# Shaping a nanobody against a glycoside hydrolase family 65 domain

The target is a Bacillota protein containing a glycoside hydrolase family 65 C-terminal domain, and the sequence here may cover just one domain of it. The binding site combines β-strands with neighbouring loops and mixes hydrophobic and acidic side chains.

Target sequence: MYRVGLEDILGFRVEKDKLFINPCIPKDWEGYSIRYTYGNAIYNIEVKNPDKVNKGVRKIIADGVVVKEGHINLVGDGVEHFVAVEM

Starting nanobody (VHH): EVQLVESGGGLVQPGGSLRLSCAASGVTFGNNFMGWFRQAPGKGREFVATHIIGEVYTRTNYADSVKGRFTISRDNAGNSVYLQMNSLRAEDTAVYYCLFREYDGDSYGSGPPYWGQGTQVTVSS

In silico complex, binder last:
């Protein structure tokens, strides 16, 4: 399974039903995208790095809601979700 | 307590139209998800459409099987969601369920789902 490598490099980590996003990438990357399947639900995650930093998260917006905790609760609700992360 | 009441189901011929309604009561204004799912005999419950109201944006989404034929909308008060179903086909026959969830930025995705009792849609000649 390649998930462990992805989690270590991109800071994308799933623990049971919680998704943690703590990017650590080369500062010249503009960002990246992940399409993650959780049960029958899909989470489309887009990370943007406009300030060209190596790590850190300024804001996470999940389905139009500003996420204040350091994680997202994943739900196998059959819905396609959209998560925007700004470094 | 949140309660959901679906209505508008019925028997319709192929190519016909129906408009489903779901009225939510016991809800608080705020970020929320309302949507429609359906379950045909012998199958699992499947996603149809969602209408998400967030503090940053509002979004709708549709299952591929219904895109271009079904339209989800909300009333101005945000307590009711509608599903306009056009060009109905036999495979759209199912019990249609309304789903409601409140979203909280402190624990996004942790709120309980609320389901309606369902309304039957039958597409047959």
């Amino acid at each position: 399974m390649y998930r462990v490598g992805l989690e270590d490099i991109l800071g994308f980590r799933v623990e049971k039903d919680k998704l943690f996003i703590n990017p650590c990438i080369p500062k010249d990357w503009e960002g990246y995208s992940i399409r993650y399947t959780y049960g029958n639900a899909i989470y489309n995650i887009e990370v943007k790095n406009p300030d060209k930093v190596n790590k850190g998260v300024r804001k996470i917006i999940a389905d139009g809601v500003v996420v204040k905790e350091g994680h997202i609760n994943l739900v196998g609700d059959g819905v396609e979700h959209f998560v925007a992360v700004e470094m | 307590e949140v309660q959901l009441v679906e209505s508008g189901g019925g028997l319709v011929q192929p190519g016909g139209s129906l408009r489903l309604s779901c009225a939510a009561s016991g809800v608080t204004f705020g970020n929320n998800f309302m949507g429609w799912f359906r379950q045909a005999p012998g199958k699992g419950r499947e996603f149809v459409a969602t209408h998400i109201i967030g503090e940053v944006y509002t979004r709708t989404n549709y299952a591929d099987s219904v895109k271009g034929r079904f339209t989800i909308s909300r009333d101005n008060a945000g307590n009711s969601v509608y599903l306009q179903m056009n060009s109905l086909r036999a495979e759209d026959t199912a019990v249609y369920y309304c789903l409601f969830r409140e979203y909280d930025g402190d624990s996004y995705g942790s709120g309980p789902p609320y389901w309606g009792q369902g309304t039957q849609v039958t597409v047959s000649s």

Numbering runs sequentially along each chain and follows no antibody scheme. Every structure and outcome below is a model's prediction, untested by experiment. Each variant is made from, and compared with, the best design so far, called the working design.

## Around target V79 and N73

F33W enlarges a CDR1 phenylalanine that packs against target V79. How does predicted binding shift, if at all?

Result: It shifts downward. The model cannot place this variant with confidence. The larger indole ring may not fit beside the valine.

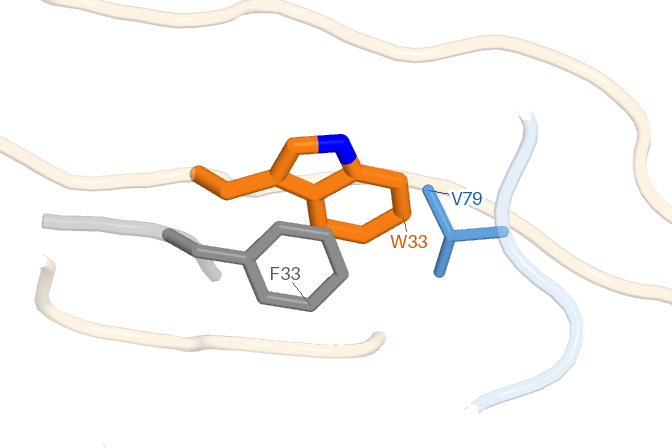
F33W beside target V79, with the old side chain in gray, the new one in orange and target residues in blue. Throughout, dashed lines are the polar contacts of just the one model drawn; the discussion ignores those that don't recur across predictions.

S107P replaces a CDR3 serine that only grazes target E69 and N73. Is this variant expected to retain less affinity than the working design?

Result: Yes, it is predicted to retain less, and no reliable pose emerges. Proline restricts the backbone, which may disturb the neighbouring binder Y108 and its backbone hydrogen bonds to target N73.

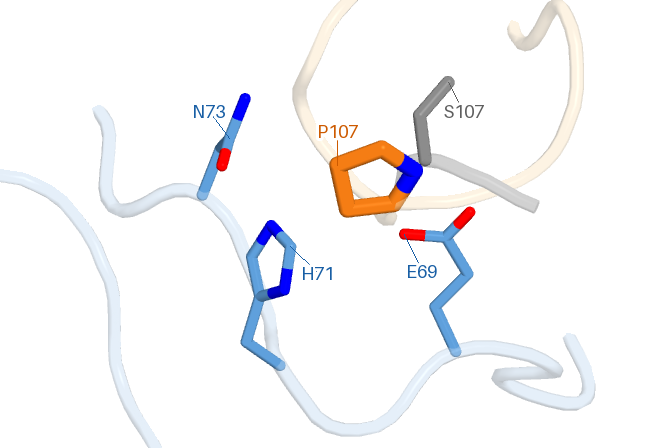
S107P with target E69, H71 and N73.

F33Y adds a hydroxyl to the ring that rests on target V79. Does it damage the modelled interface?

Result: No, binding likely holds at about the same level. Y33 keeps the V79 contact and forms a hydrogen bond to target D77. That bond may only repay the cost of taking the two polar groups away from water.

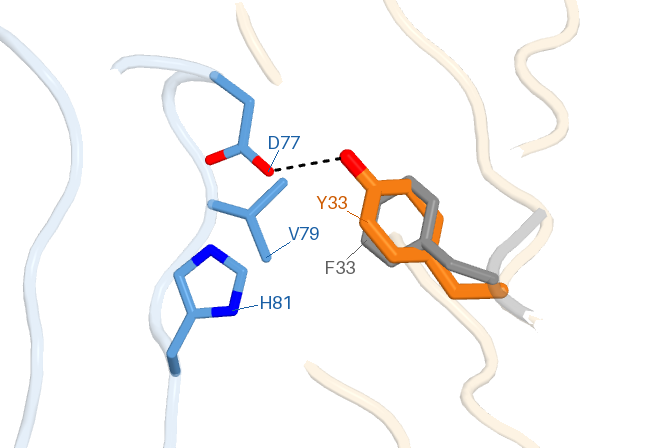
F33Y with target D77, V79 and H81.

## Along target D63 to V65

Y57I replaces a CDR2 tyrosine that packs on target D63 and G64 and hydrogen-bonds to the G64 backbone. Could it give the binder a tighter predicted hold?

Result: No, a looser hold is predicted, with no dependable pose. Isoleucine has neither a flat ring nor a hydroxyl, so it probably fits this stretch less well.

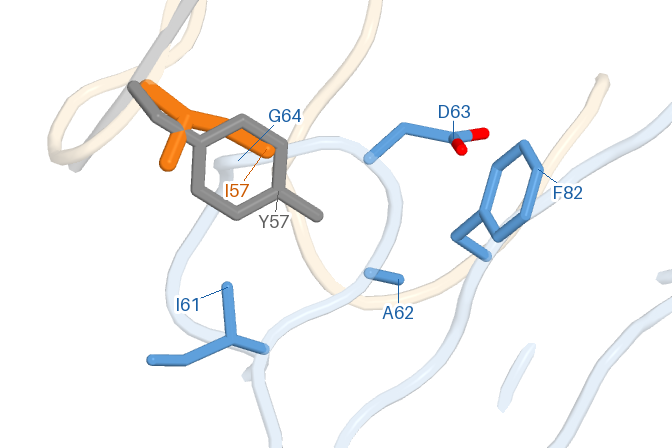
Y57I laid onto the earlier design's pose, with target I61, A62, D63, G64 and F82.

Y103I changes a CDR3 tyrosine that packs on target V65. Would adopting this variant improve our hit?

Result: Yes, a predicted improvement, and Y103I joins the working design. I103 still packs on V65, and a compact aliphatic side chain may suit that valine better than a large ring does.

The interface also adjusts elsewhere. Binder N61 gains a hydrogen bond to target E80, while binder F47 leaves target G78 and V79 and binder E55 stops packing on target V66. The benefit may therefore not be purely local.

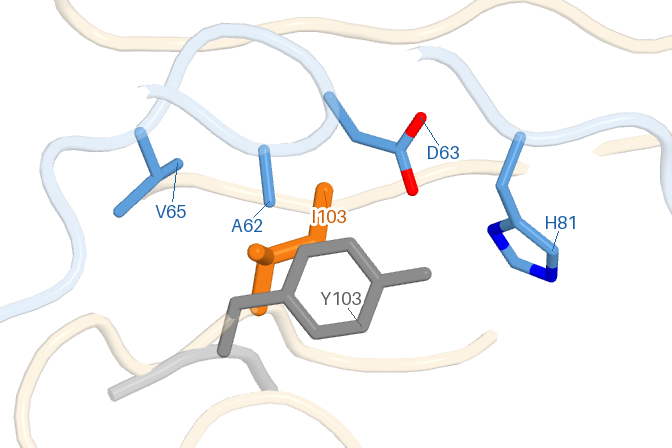
Y103I with target A62, D63, V65 and H81.

## Between target A62 and I72

Y108I replaces a CDR3 tyrosine that packs on target A62, D63, V67 and I72. The tyrosine also hydrogen-bonds to target D63 and H81, and its backbone bonds to target N73. Is the variant predicted to bind more tightly than the working design?

Result: No, predicted binding is far weaker, and the model finds no convincing pose. Isoleucine is probably too short to span this surface, and its side chain cannot form hydrogen bonds.

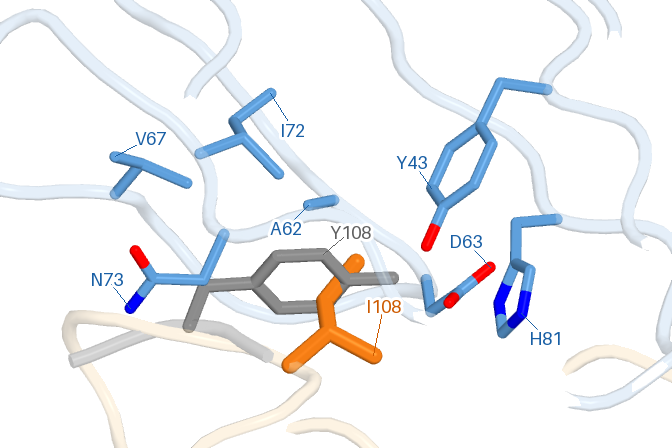
Y108I with target Y43, A62, D63, V67, I72, N73 and H81.

Y108W puts a larger ring in place of the same tyrosine, between target A62, D63, V67 and I72. Which way does predicted binding shift, if it shifts?

Result: It shifts downward. W108 keeps the packing and the bonds to N73, adds packing on target Y43 and H81, and hydrogen-bonds to the A62 backbone. It gives up the tyrosine's hydrogen bonds to D63 and H81. In this design, the extra bulk may be hard to accommodate.

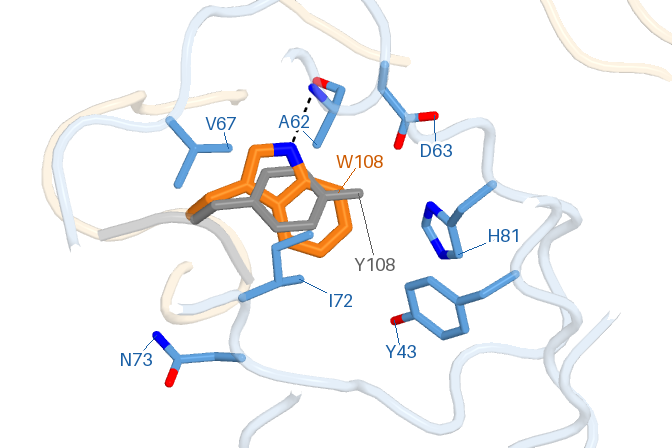
Y108W with target Y43, A62, D63, V67, I72, N73 and H81.

Y108V exchanges that tyrosine, with its ring packing and its bonds to target D63 and H81, for a small branched side chain. Does the variant retain less predicted affinity?

Result: Yes, much less is predicted, and the pose is uncertain. Like isoleucine, valine probably leaves empty much of the space that a ring fills.

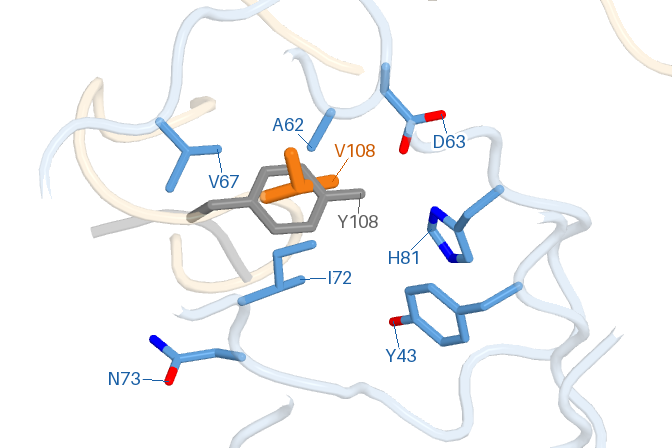
Y108V with target Y43, A62, D63, V67, I72, N73 and H81.

## Beside target H81 and K68

F33L replaces the CDR1 phenylalanine, which in the working design touches target H81 as well as V79. Does it harm the modelled interface?

Result: No, it likely benefits binding, and F33L is carried forward alongside Y103I. L33 packs on V79 without touching H81, and binder R101 gains packing against target D77. With tryptophan worse and tyrosine neutral, this position seems to favor a moderate hydrophobic side chain that covers the valine without crowding.

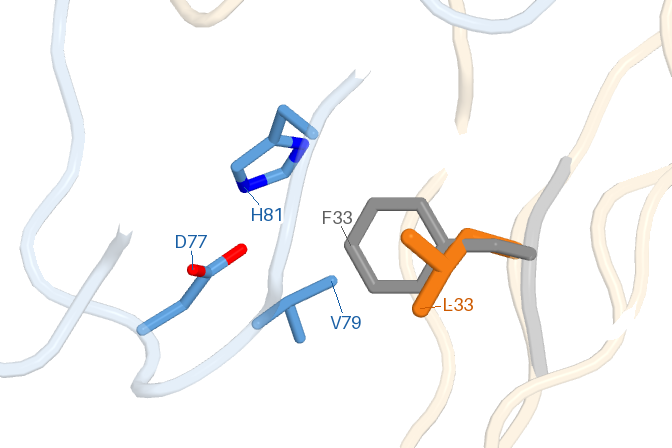
F33L with target D77, V79 and H81.

G105V adds a side chain to a CDR3 glycine whose backbone hydrogen-bonds to the backbone of target K68. Could the modelled hold become tighter?

Result: No, the predicted hold is looser. V105 packs on target V65, but the bond to K68 disappears. Glycine probably allows a backbone shape or a close approach that valine does not.

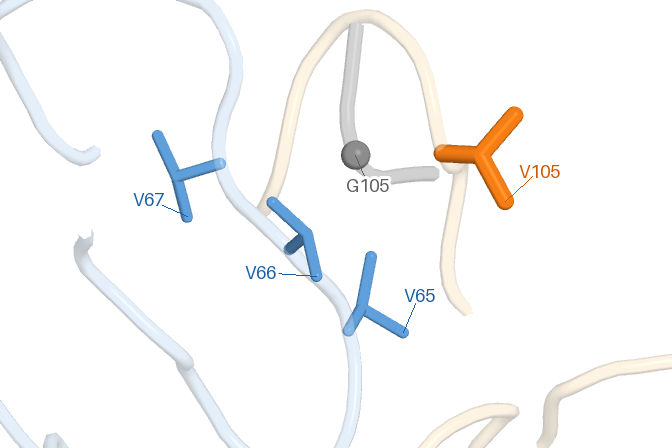
G105V with target V65, V66 and V67.

Y108W is now made in the design carrying F33L+Y103I. Here too, the tyrosine packs on target A62, D63, V67 and I72 and bonds to D63, H81 and N73. Would the swap improve our hit?

Result: Yes, an improvement is predicted, and Y108W enters the working design. W108 makes the same contacts as before, including packing on target Y43 and H81 and the bond to the A62 backbone. Binder R101 loses its packing on target D77.

The two Y108W variants differ only at binder position 33. Both F33 and W108 can touch target H81, so the smaller leucine may leave room for the indole. The contacts do not prove this, but the comparison shows that a mutation's predicted value can depend on the rest of the binder.

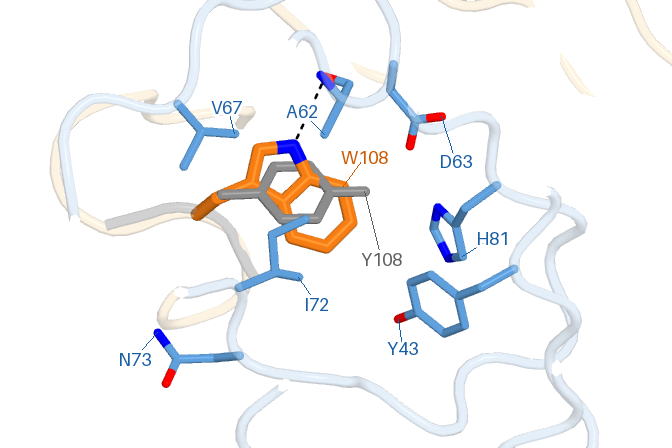
Y108W in the F33L+Y103I design, with target Y43, A62, D63, V67, I72, N73 and H81.

## CDR2 and CDR3 at the target D63 turn

G54H replaces a CDR2 glycine that lightly brushes target D63, G64 and V65. Is this variant expected to bind more tightly?

Result: No, predicted binding is much weaker, with no trustworthy pose. Despite its slight contact, the glycine may let CDR2 turn and bring binder E55 and V56 against target G64.

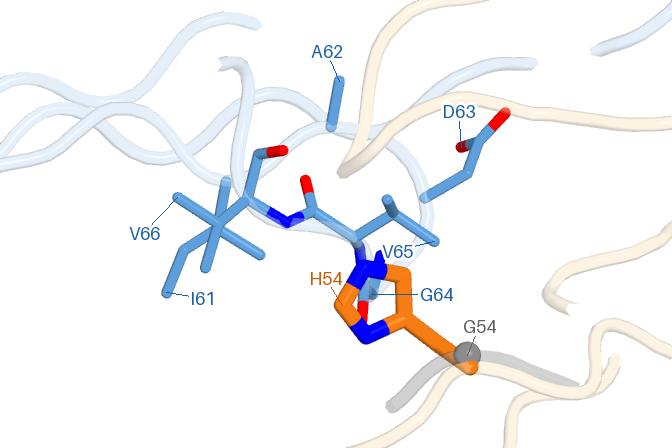
G54H laid onto the earlier design's pose, with target I61 through V66.

I52H puts a polar ring in place of a CDR2 isoleucine that packs on target D63. How does predicted binding respond?

Result: It falls steeply, and the model cannot settle on a pose. Histidine could in principle pair with an aspartate, but its ring may be the wrong shape for this space.

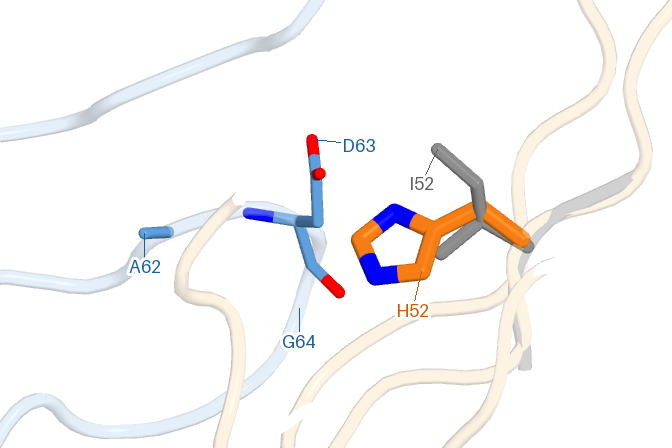
I52H laid onto the earlier design's pose, with target A62, D63 and G64.

I103Y restores the original tyrosine where isoleucine now packs on target V65. Does this variant retain less predicted affinity?

Result: Yes, far less is predicted. Y103 packs on V65 and D63 and hydrogen-bonds to D63, and binder D106 gains contact with target E69. However, binder W108 loses its packing on target V67 and its hydrogen bonds to target N73. The tyrosine appears to unseat the tryptophan, a cost that its own new contacts do not repay.

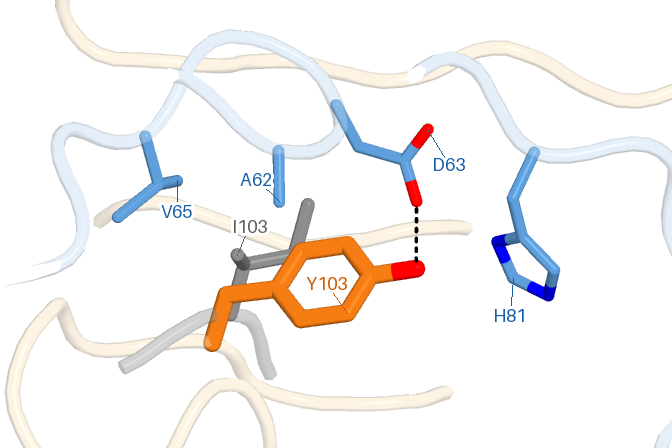
I103Y with target A62, D63, V65 and H81.

I52T swaps the isoleucine against target D63 for a smaller, more polar residue. Does it damage the modelled interface?

Result: No, binding likely stays about level, and the working design keeps I52. T52 still packs on D63, and binder D106 forms a salt bridge with target K68, without a clear net gain. Threonine and isoleucine both branch near the backbone, which suggests that compact shape matters more here than hydrophobicity.

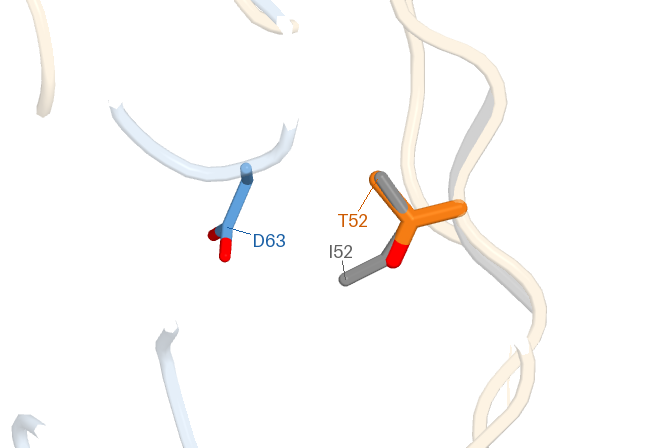
I52T beside target D63.

Y57R replaces the tyrosine that now packs on target I61, D63 and G64 and bonds to the G64 backbone. Could it tighten the predicted hold?

Result: No, the predicted hold is far looser, and no credible pose is found. A positive charge might seem suited to D63, but flexible arginine probably cannot reproduce the tyrosine's fit. Together with Y57I, this points to a need for the ring, its hydroxyl or both.

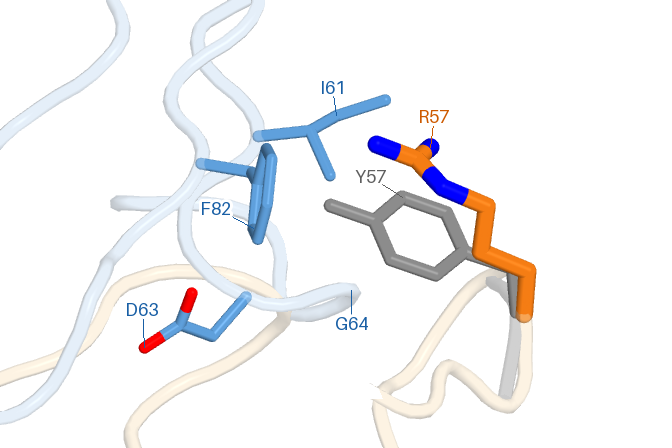
Y57R laid onto the earlier design's pose, with target I61, D63, G64 and F82.

E55Y replaces a CDR2 glutamate that packs on target V65, hydrogen-bonds to the V66 backbone and pairs backbone to backbone with G64. Would adopting it improve our hit?

Result: No, it is a large predicted setback, and the model cannot place the binder reliably. Tyrosine probably cannot mimic the way the carboxylate accepts a backbone hydrogen bond, and its bulk may disturb the pairing with G64.

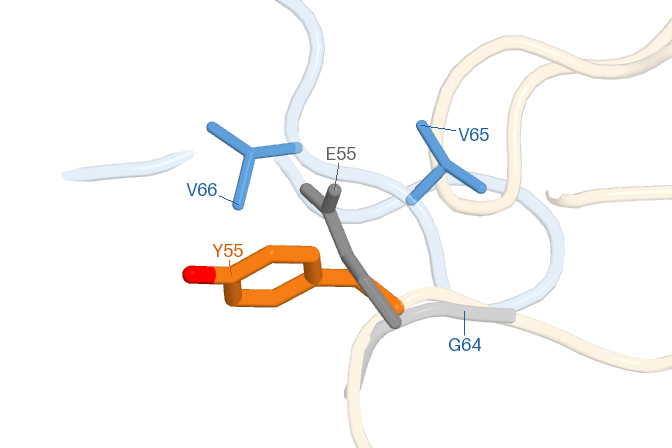
E55Y laid onto the earlier design's pose, with target G64, V65 and V66.

## What this target wants

The best design overall is F33L+Y103I+Y108W. It is predicted to be far better than the starting nanobody, although the modelled interface is only moderately confident.

Final sequence: EVQLVESGGGLVQPGGSLRLSCAASGVTFGNNLMGWFRQAPGKGREFVATHIIGEVYTRTNYADSVKGRFTISRDNAGNSVYLQMNSLRAEDTAVYYCLFREIDGDSWGSGPPYWGQGTQVTVSS

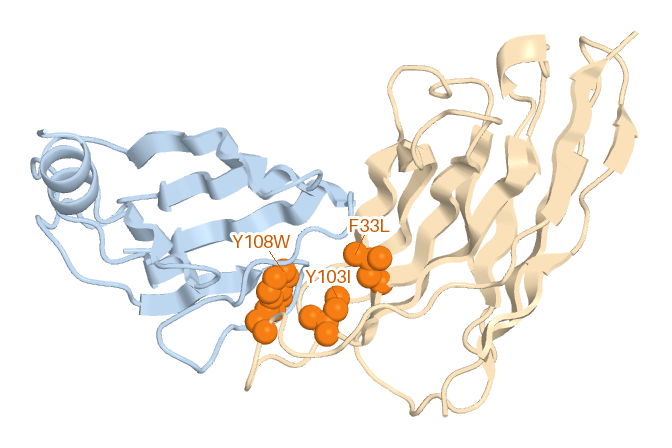
The whole final complex, with the target in pale blue, the binder in pale orange and the side chains that differ from the start as orange spheres.

The predictions favor a large aromatic residue at binder position 108, packed among target A62, D63, V67 and I72, with its backbone bonded to target N73. Tryptophan also reaches target Y43, but it beats tyrosine only with leucine in place of phenylalanine at binder position 33. Moderate aliphatic side chains suit two of the target's valines: binder L33 on V79 and binder I103 on V65.

Along target G64 to K68, the predictions favor preserving hydrogen bonds to the target backbone, made by binder E55, V56, Y57 and G105. They also favor glycine at binder position 54 and a compact branched residue, isoleucine or threonine, at 52. Binder V56 was never varied, nor were the residues behind the links from binder N61 to target E80 and from binder R101 to target D77, so their importance is unknown.

In the binder, the predictions argue against small branched side chains at 108, proline at 107, valine at 105, and isoleucine or arginine at 57. They also disfavor tryptophan at 33, histidine at 52 or 54, and tyrosine at 55 or 103. Added contacts count for little in these models when they cost the backbone hydrogen bonds already in place.